# Antibody variants against the putative tautomerase YrdN

Target, the bacterial putative tautomerase YrdN: MPLLRFDLVEGRSDESLAALLDAAHAAMLDAFHVPADDRYQIVNEHPASRMVIKDTGLGIARTANVVVVQVTTRPRPQAQKVDFYARLARYLHERCGVDPADLMVSCVENTDEDWSFGHGRAQFLTGEL

Starting antibody Fv, numbered sequentially along each chain: VH: QVQLQESGPGLVKPSETLSLTCTVSGFSLSKYWWHWVRQAPGKGLEWLGVILDLTLTLYNTPFTSRLTISVDTSKNQFSLKLSSVTAADTAVYYCARSQEDGIDHWGQGTLVTVSS VL: EIVLTQSPDFQSVTPKEKVTITCRASQSVKNELHWYQQKPDQSPKLLIKHAKTLQSGIPSRFSGSGSGTDFTLTINSLEAEDAATYYCQQTWKVPLTFGQGTKLEIK

Every structure and binding outcome described here is a computational prediction, and none has been measured.

## Light-chain W92Q

Replacing light-chain Trp92 in CDR-L3 with glutamine is predicted to be severely damaging. The tryptophan lies against the target's loop residues Pro75, Arg76 and Pro77, while its backbone hydrogen-bonds to that of target Gln78. With glutamine, the model cannot place the antibody reliably, so no new contacts can be described. The broad indole ring probably anchors the light chain on this loop. The starting design remains the incumbent, the best design so far.

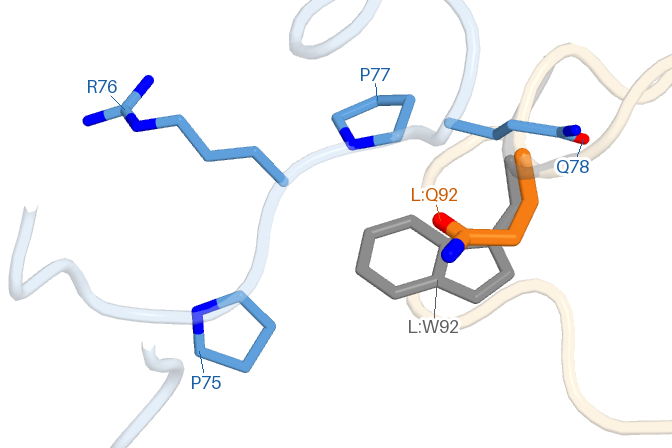
Light-chain W92Q beside target Pro75, Arg76, Pro77 and Gln78, with the old side chain in gray, the new one in orange and target residues in blue. Only one of the repeated predictions is pictured each time, with dashes for its possible hydrogen bonds; some don't hold up in repeat predictions, and the text doesn't count them.

## Heavy-chain S30R

Arginine in place of heavy-chain Ser30, in CDR-H1, ranks about level with the incumbent and is not kept. The serine only grazes target Arg87, whereas the arginine brings a positive charge near target Arg90. Any repulsion appears to cost little, perhaps because both side chains are flexible.

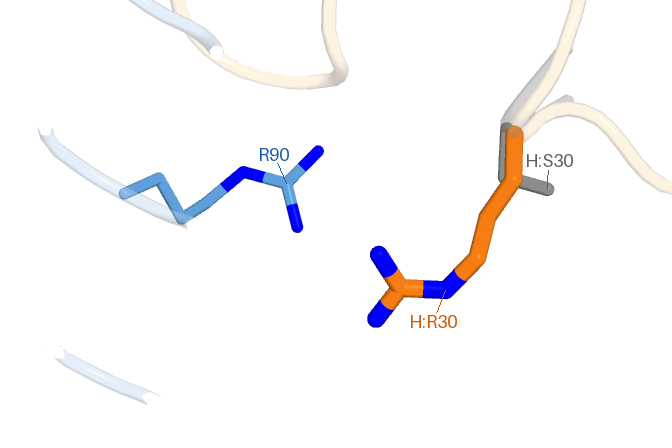
Heavy-chain S30R with target Arg90.

## Light-chain W92E

The variant with glutamate at light-chain position 92 ranks lower than the incumbent and is discarded. The main-chain hydrogen bond to target Gln78 survives, but the packing against target Pro75, Arg76 and Pro77 disappears, and heavy-chain Leu58 loses contact with target Ala79. Although an acid might seem suited to a loop containing arginine, no salt bridge forms. Together with W92Q, this suggests that the loop favors a large, flat surface over a polar side chain.

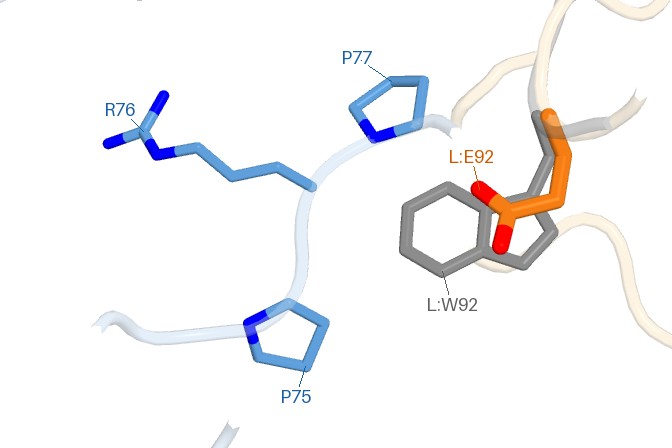
Light-chain W92E with target Pro75, Arg76 and Pro77.

## Light-chain E32Y

Changing light-chain Glu32 in CDR-L1 to tyrosine is predicted to be advantageous, and this variant becomes the incumbent. Both residues rest against target Pro77, but tyrosine adds a hydrogen bond to the backbone of target Pro75. Elsewhere, heavy-chain Trp33 gains a hydrogen bond to target Asp83, and heavy-chain Asp53 meets target Ala86. Aromatic rings generally pair well with proline, although the benefit could also come from these other contacts.

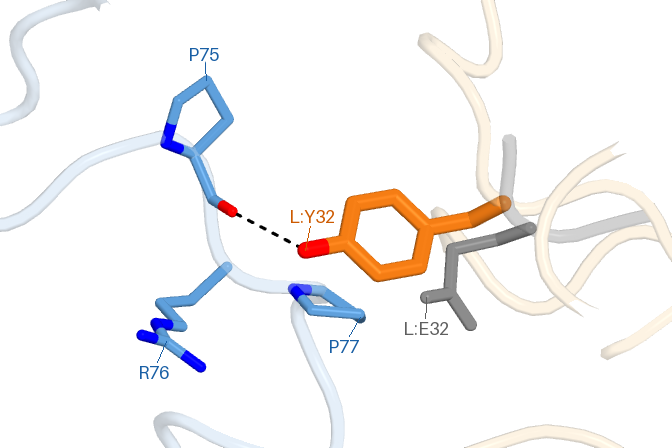
Light-chain E32Y with target Pro75, Arg76 and Pro77.

## Light-chain T91L

Leucine at light-chain position 91, in CDR-L3, is predicted to be tolerated without benefit, so threonine stays. Each residue merely brushes target Pro77, and the added hydrophobic bulk finds no further surface there. Heavy-chain Asp53 loses its packing against target Ala86 and Arg90, with little apparent consequence.

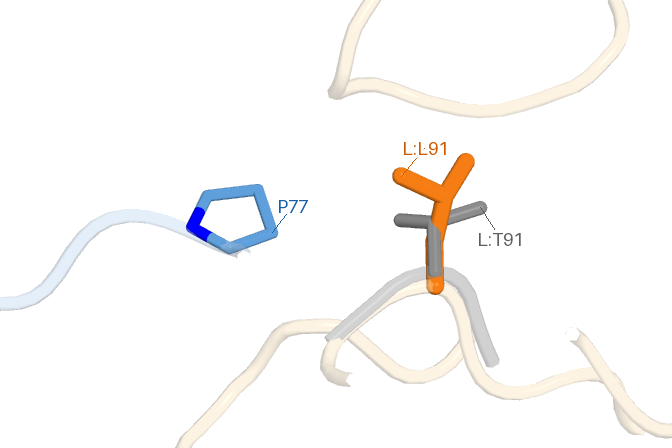
Light-chain T91L with target Pro77.

## Heavy-chain W33S

With serine replacing heavy-chain Trp33 in CDR-H1, the antibody is less likely to bind, by the model, and the incumbent stands. Tryptophan covers Ala79, Gln80 and Asp83 on a target helix and hydrogen-bonds to the last of these. Serine makes no persistent contact. It is probably too short to replace either the ring's surface or its hydrogen-bond donor.

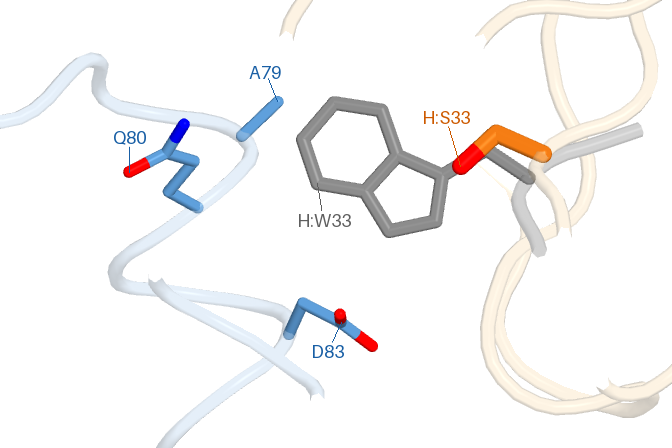
Heavy-chain W33S with target Ala79, Gln80 and Asp83.

## Heavy-chain Q99P

Mutating heavy-chain Gln99 in CDR-H3 to proline leaves the ranking essentially unchanged, and glutamine is retained. Proline preserves the backbone hydrogen bond to target His33 but gives up the packing against it. Heavy-chain Glu100 gains contact with target Gln80. Meanwhile, heavy-chain Trp33 loses its hydrogen bond to target Asp83, and heavy-chain Asp53 no longer presses against target Ala86 and Arg90. The glutamine side chain seems to contribute little, or else these changes offset one another.

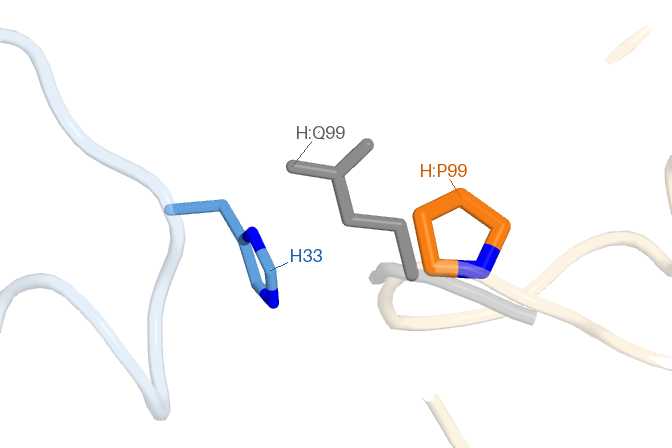
Heavy-chain Q99P with target His33.

## Heavy-chain L56E

Glutamate in place of heavy-chain Leu56, in CDR-H2, is superior by the score and is carried forward. Leucine contacts target Val82, whereas glutamate lies against target Ala86, one helical turn along. Heavy-chain Leu52 takes up the contact with target Val82, and heavy-chain Lys31 settles against target Asp30. Packing is lost between heavy-chain Asp53 and target Arg90, and between light-chain Lys93 and target Gln78. Since the glutamate forms no salt bridge with the target, redistributed packing is a likelier explanation than charge pairing.

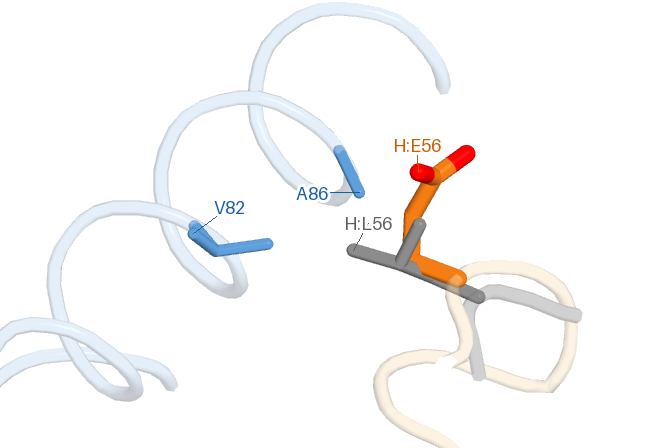
Heavy-chain L56E with target Val82 and Ala86.

## Heavy-chain E56V/Q99Y

The variant combining heavy-chain E56V in CDR-H2 with Q99Y in CDR-H3 ranks higher and becomes the incumbent. The valine only skims target Val82 and Ala86, giving up glutamate's closer contact with the latter. The tyrosine packs against target His33, where glutamine in the preceding incumbent offers just a backbone hydrogen bond. Heavy-chain Asp53 regains its packing with target Arg90, while heavy-chain Lys31 loses its packing with target Asp30. Contact between the tyrosine and histidine rings is a plausible source of the gain, but this variant cannot separate the two mutations.

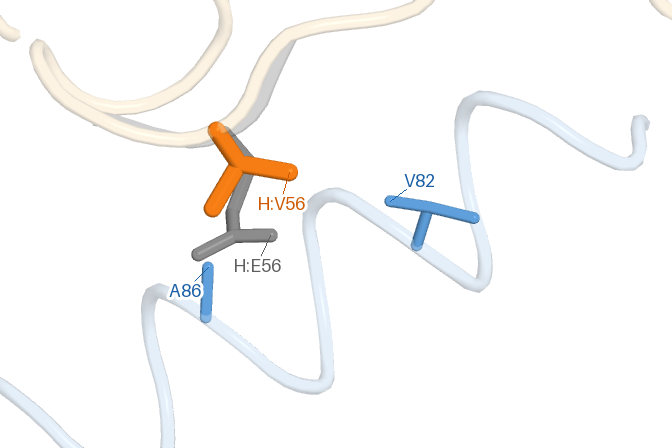
Heavy-chain E56V with target Val82 and Ala86.

## Light-chain Y32E

Returning light-chain Tyr32 to glutamate is predicted to be neutral, and tyrosine is kept. Both residues contact target Pro77, and in this incumbent the tyrosine no longer hydrogen-bonds to target Pro75. That may explain why its earlier advantage has faded: the value of a mutation can depend on the rest of the interface.

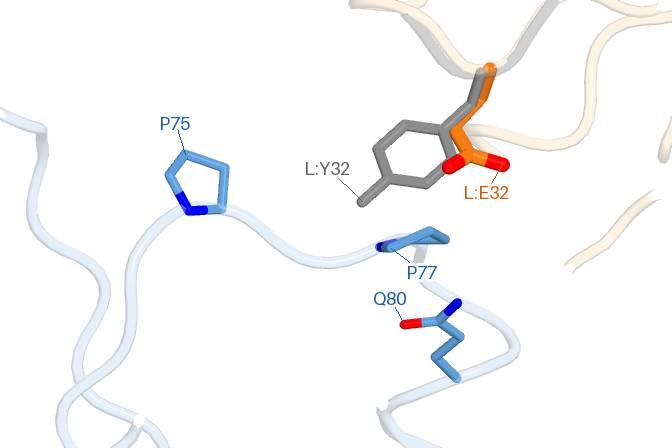
Light-chain Y32E with target Pro75, Pro77 and Gln80.

## Light-chain Y32F

Phenylalanine at light-chain position 32 is about equivalent by the score and is not adopted. Its ring sits against target Pro77 as tyrosine's does, and light-chain Lys93 recovers contact with target Gln78. The tyrosine hydroxyl thus appears dispensable in this background.

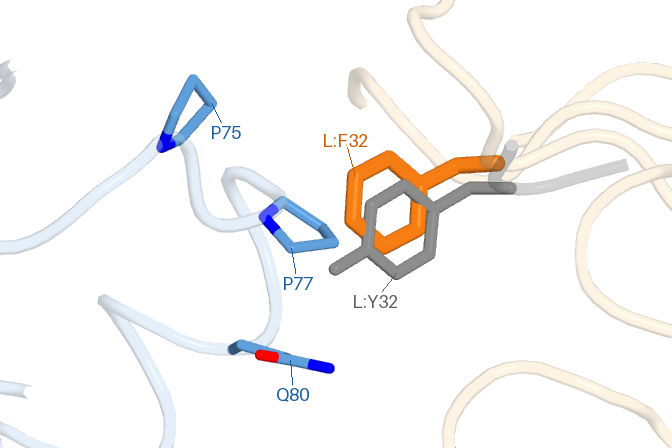
Light-chain Y32F with target Pro75, Pro77 and Gln80.

## Heavy-chain K31N/light-chain Y32L

Pairing heavy-chain K31N in CDR-H1 with light-chain Y32L is predicted to be damaging, so neither is carried forward. The lysine lightly touches target Asp30 and Arg87, and asparagine reaches only the latter. The leucine maintains the contact with target Pro77.

The clearer changes lie elsewhere. Heavy-chain Trp33 and Asp101 lose their hydrogen bonds to target Asp83 and Gln80, respectively, and light-chain Lys30 leaves target Pro75, although heavy-chain Val56 fits more closely against target Ala86. These scattered losses may explain the decline, which cannot be assigned to either mutation alone.

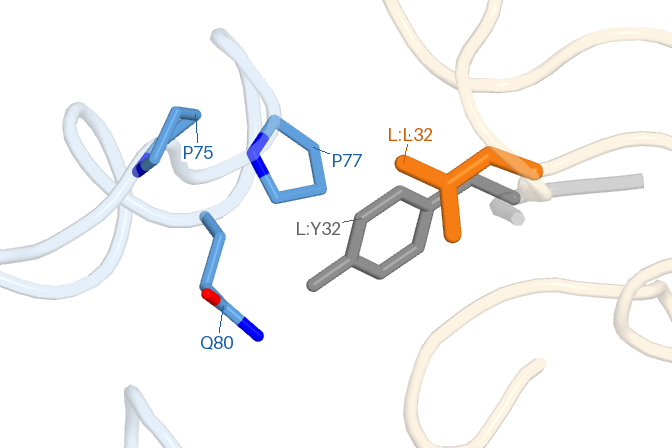
Light-chain Y32L with target Pro75, Pro77 and Gln80.

## Heavy-chain Y99P

Proline in place of heavy-chain Tyr99 is inferior by the score, and the incumbent holds. Packing against target His33 gives way to a backbone hydrogen bond, and heavy-chain Trp33 loses its bond to target Asp83. Proline matches glutamine in an earlier background yet falls short of tyrosine here, which supports a contribution from the aromatic ring to the gain of E56V/Q99Y.

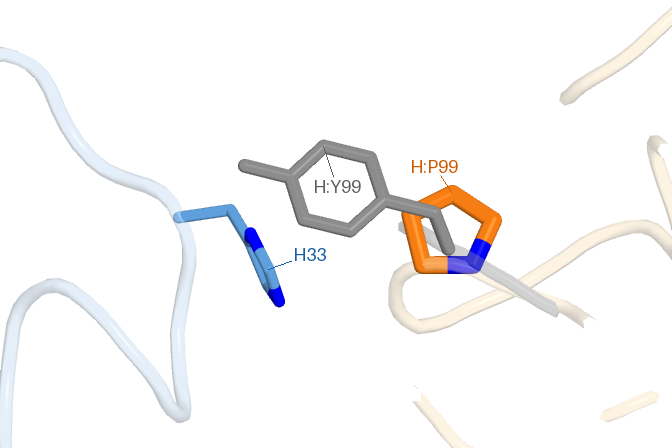
Heavy-chain Y99P with target His33.

## Heavy-chain S30G

Glycine at heavy-chain position 30 ranks alongside the incumbent, which keeps its serine. Both residues hydrogen-bond to target Arg87 through the backbone, so removing the side chain presumably sacrifices little.

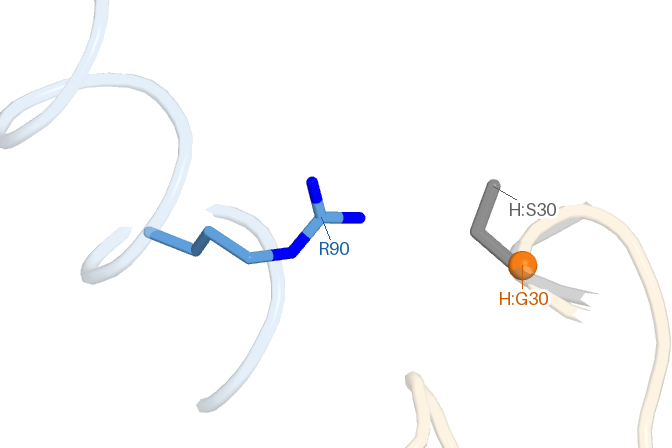
Heavy-chain S30G with target Arg90.

## Heavy-chain L56V/Q99Y with light-chain E32Y

The best design of the series carries these three mutations and ranks far higher than the starting antibody, with a confidently predicted interface.

Its sequence is: VH: QVQLQESGPGLVKPSETLSLTCTVSGFSLSKYWWHWVRQAPGKGLEWLGVILDLTVTLYNTPFTSRLTISVDTSKNQFSLKLSSVTAADTAVYYCARSYEDGIDHWGQGTLVTVSS VL: EIVLTQSPDFQSVTPKEKVTITCRASQSVKNYLHWYQQKPDQSPKLLIKHAKTLQSGIPSRFSGSGSGTDFTLTINSLEAEDAATYYCQQTWKVPLTFGQGTKLEIK

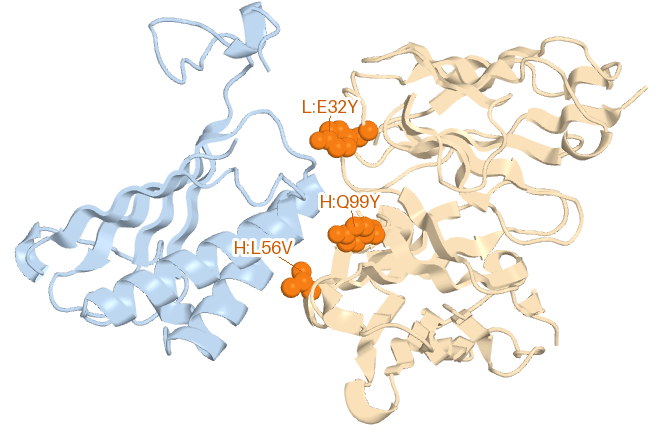
The whole final complex, with the target in pale blue, the antibody in pale orange and the side chains that differ from the start as orange spheres.

The predictions favor two tryptophan anchors: light-chain Trp92 across the target loop from Pro75 to Gln78, and heavy-chain Trp33 on the target helix at Ala79, Gln80 and Asp83. They also favor an aromatic residue, heavy-chain Tyr99, against target His33. Tyrosine suits light-chain position 32 beside target Pro77, although phenylalanine and glutamate do about as well in the final background.

Several unmutated residues complete the modelled interface, and their preferences remain untested. Heavy-chain Asp53 forms salt bridges with target Arg87 and Arg90, heavy-chain Leu52 and Leu58 supply hydrophobic surface around target Val82, and heavy-chain Glu100 and Asp101 meet target His33 and Gln80, respectively. Light-chain Lys30 and Val94 flank the target loop.

Heavy-chain position 56 shows no simple chemical preference, and the mutations tried at heavy-chain position 30 and light-chain position 91 bring no gain. Above all, the predictions argue against exchanging either tryptophan for a smaller polar or acidic residue, or heavy-chain Tyr99 for proline. Where a broad ring meets this target, a backbone hydrogen bond alone appears to be a poor substitute.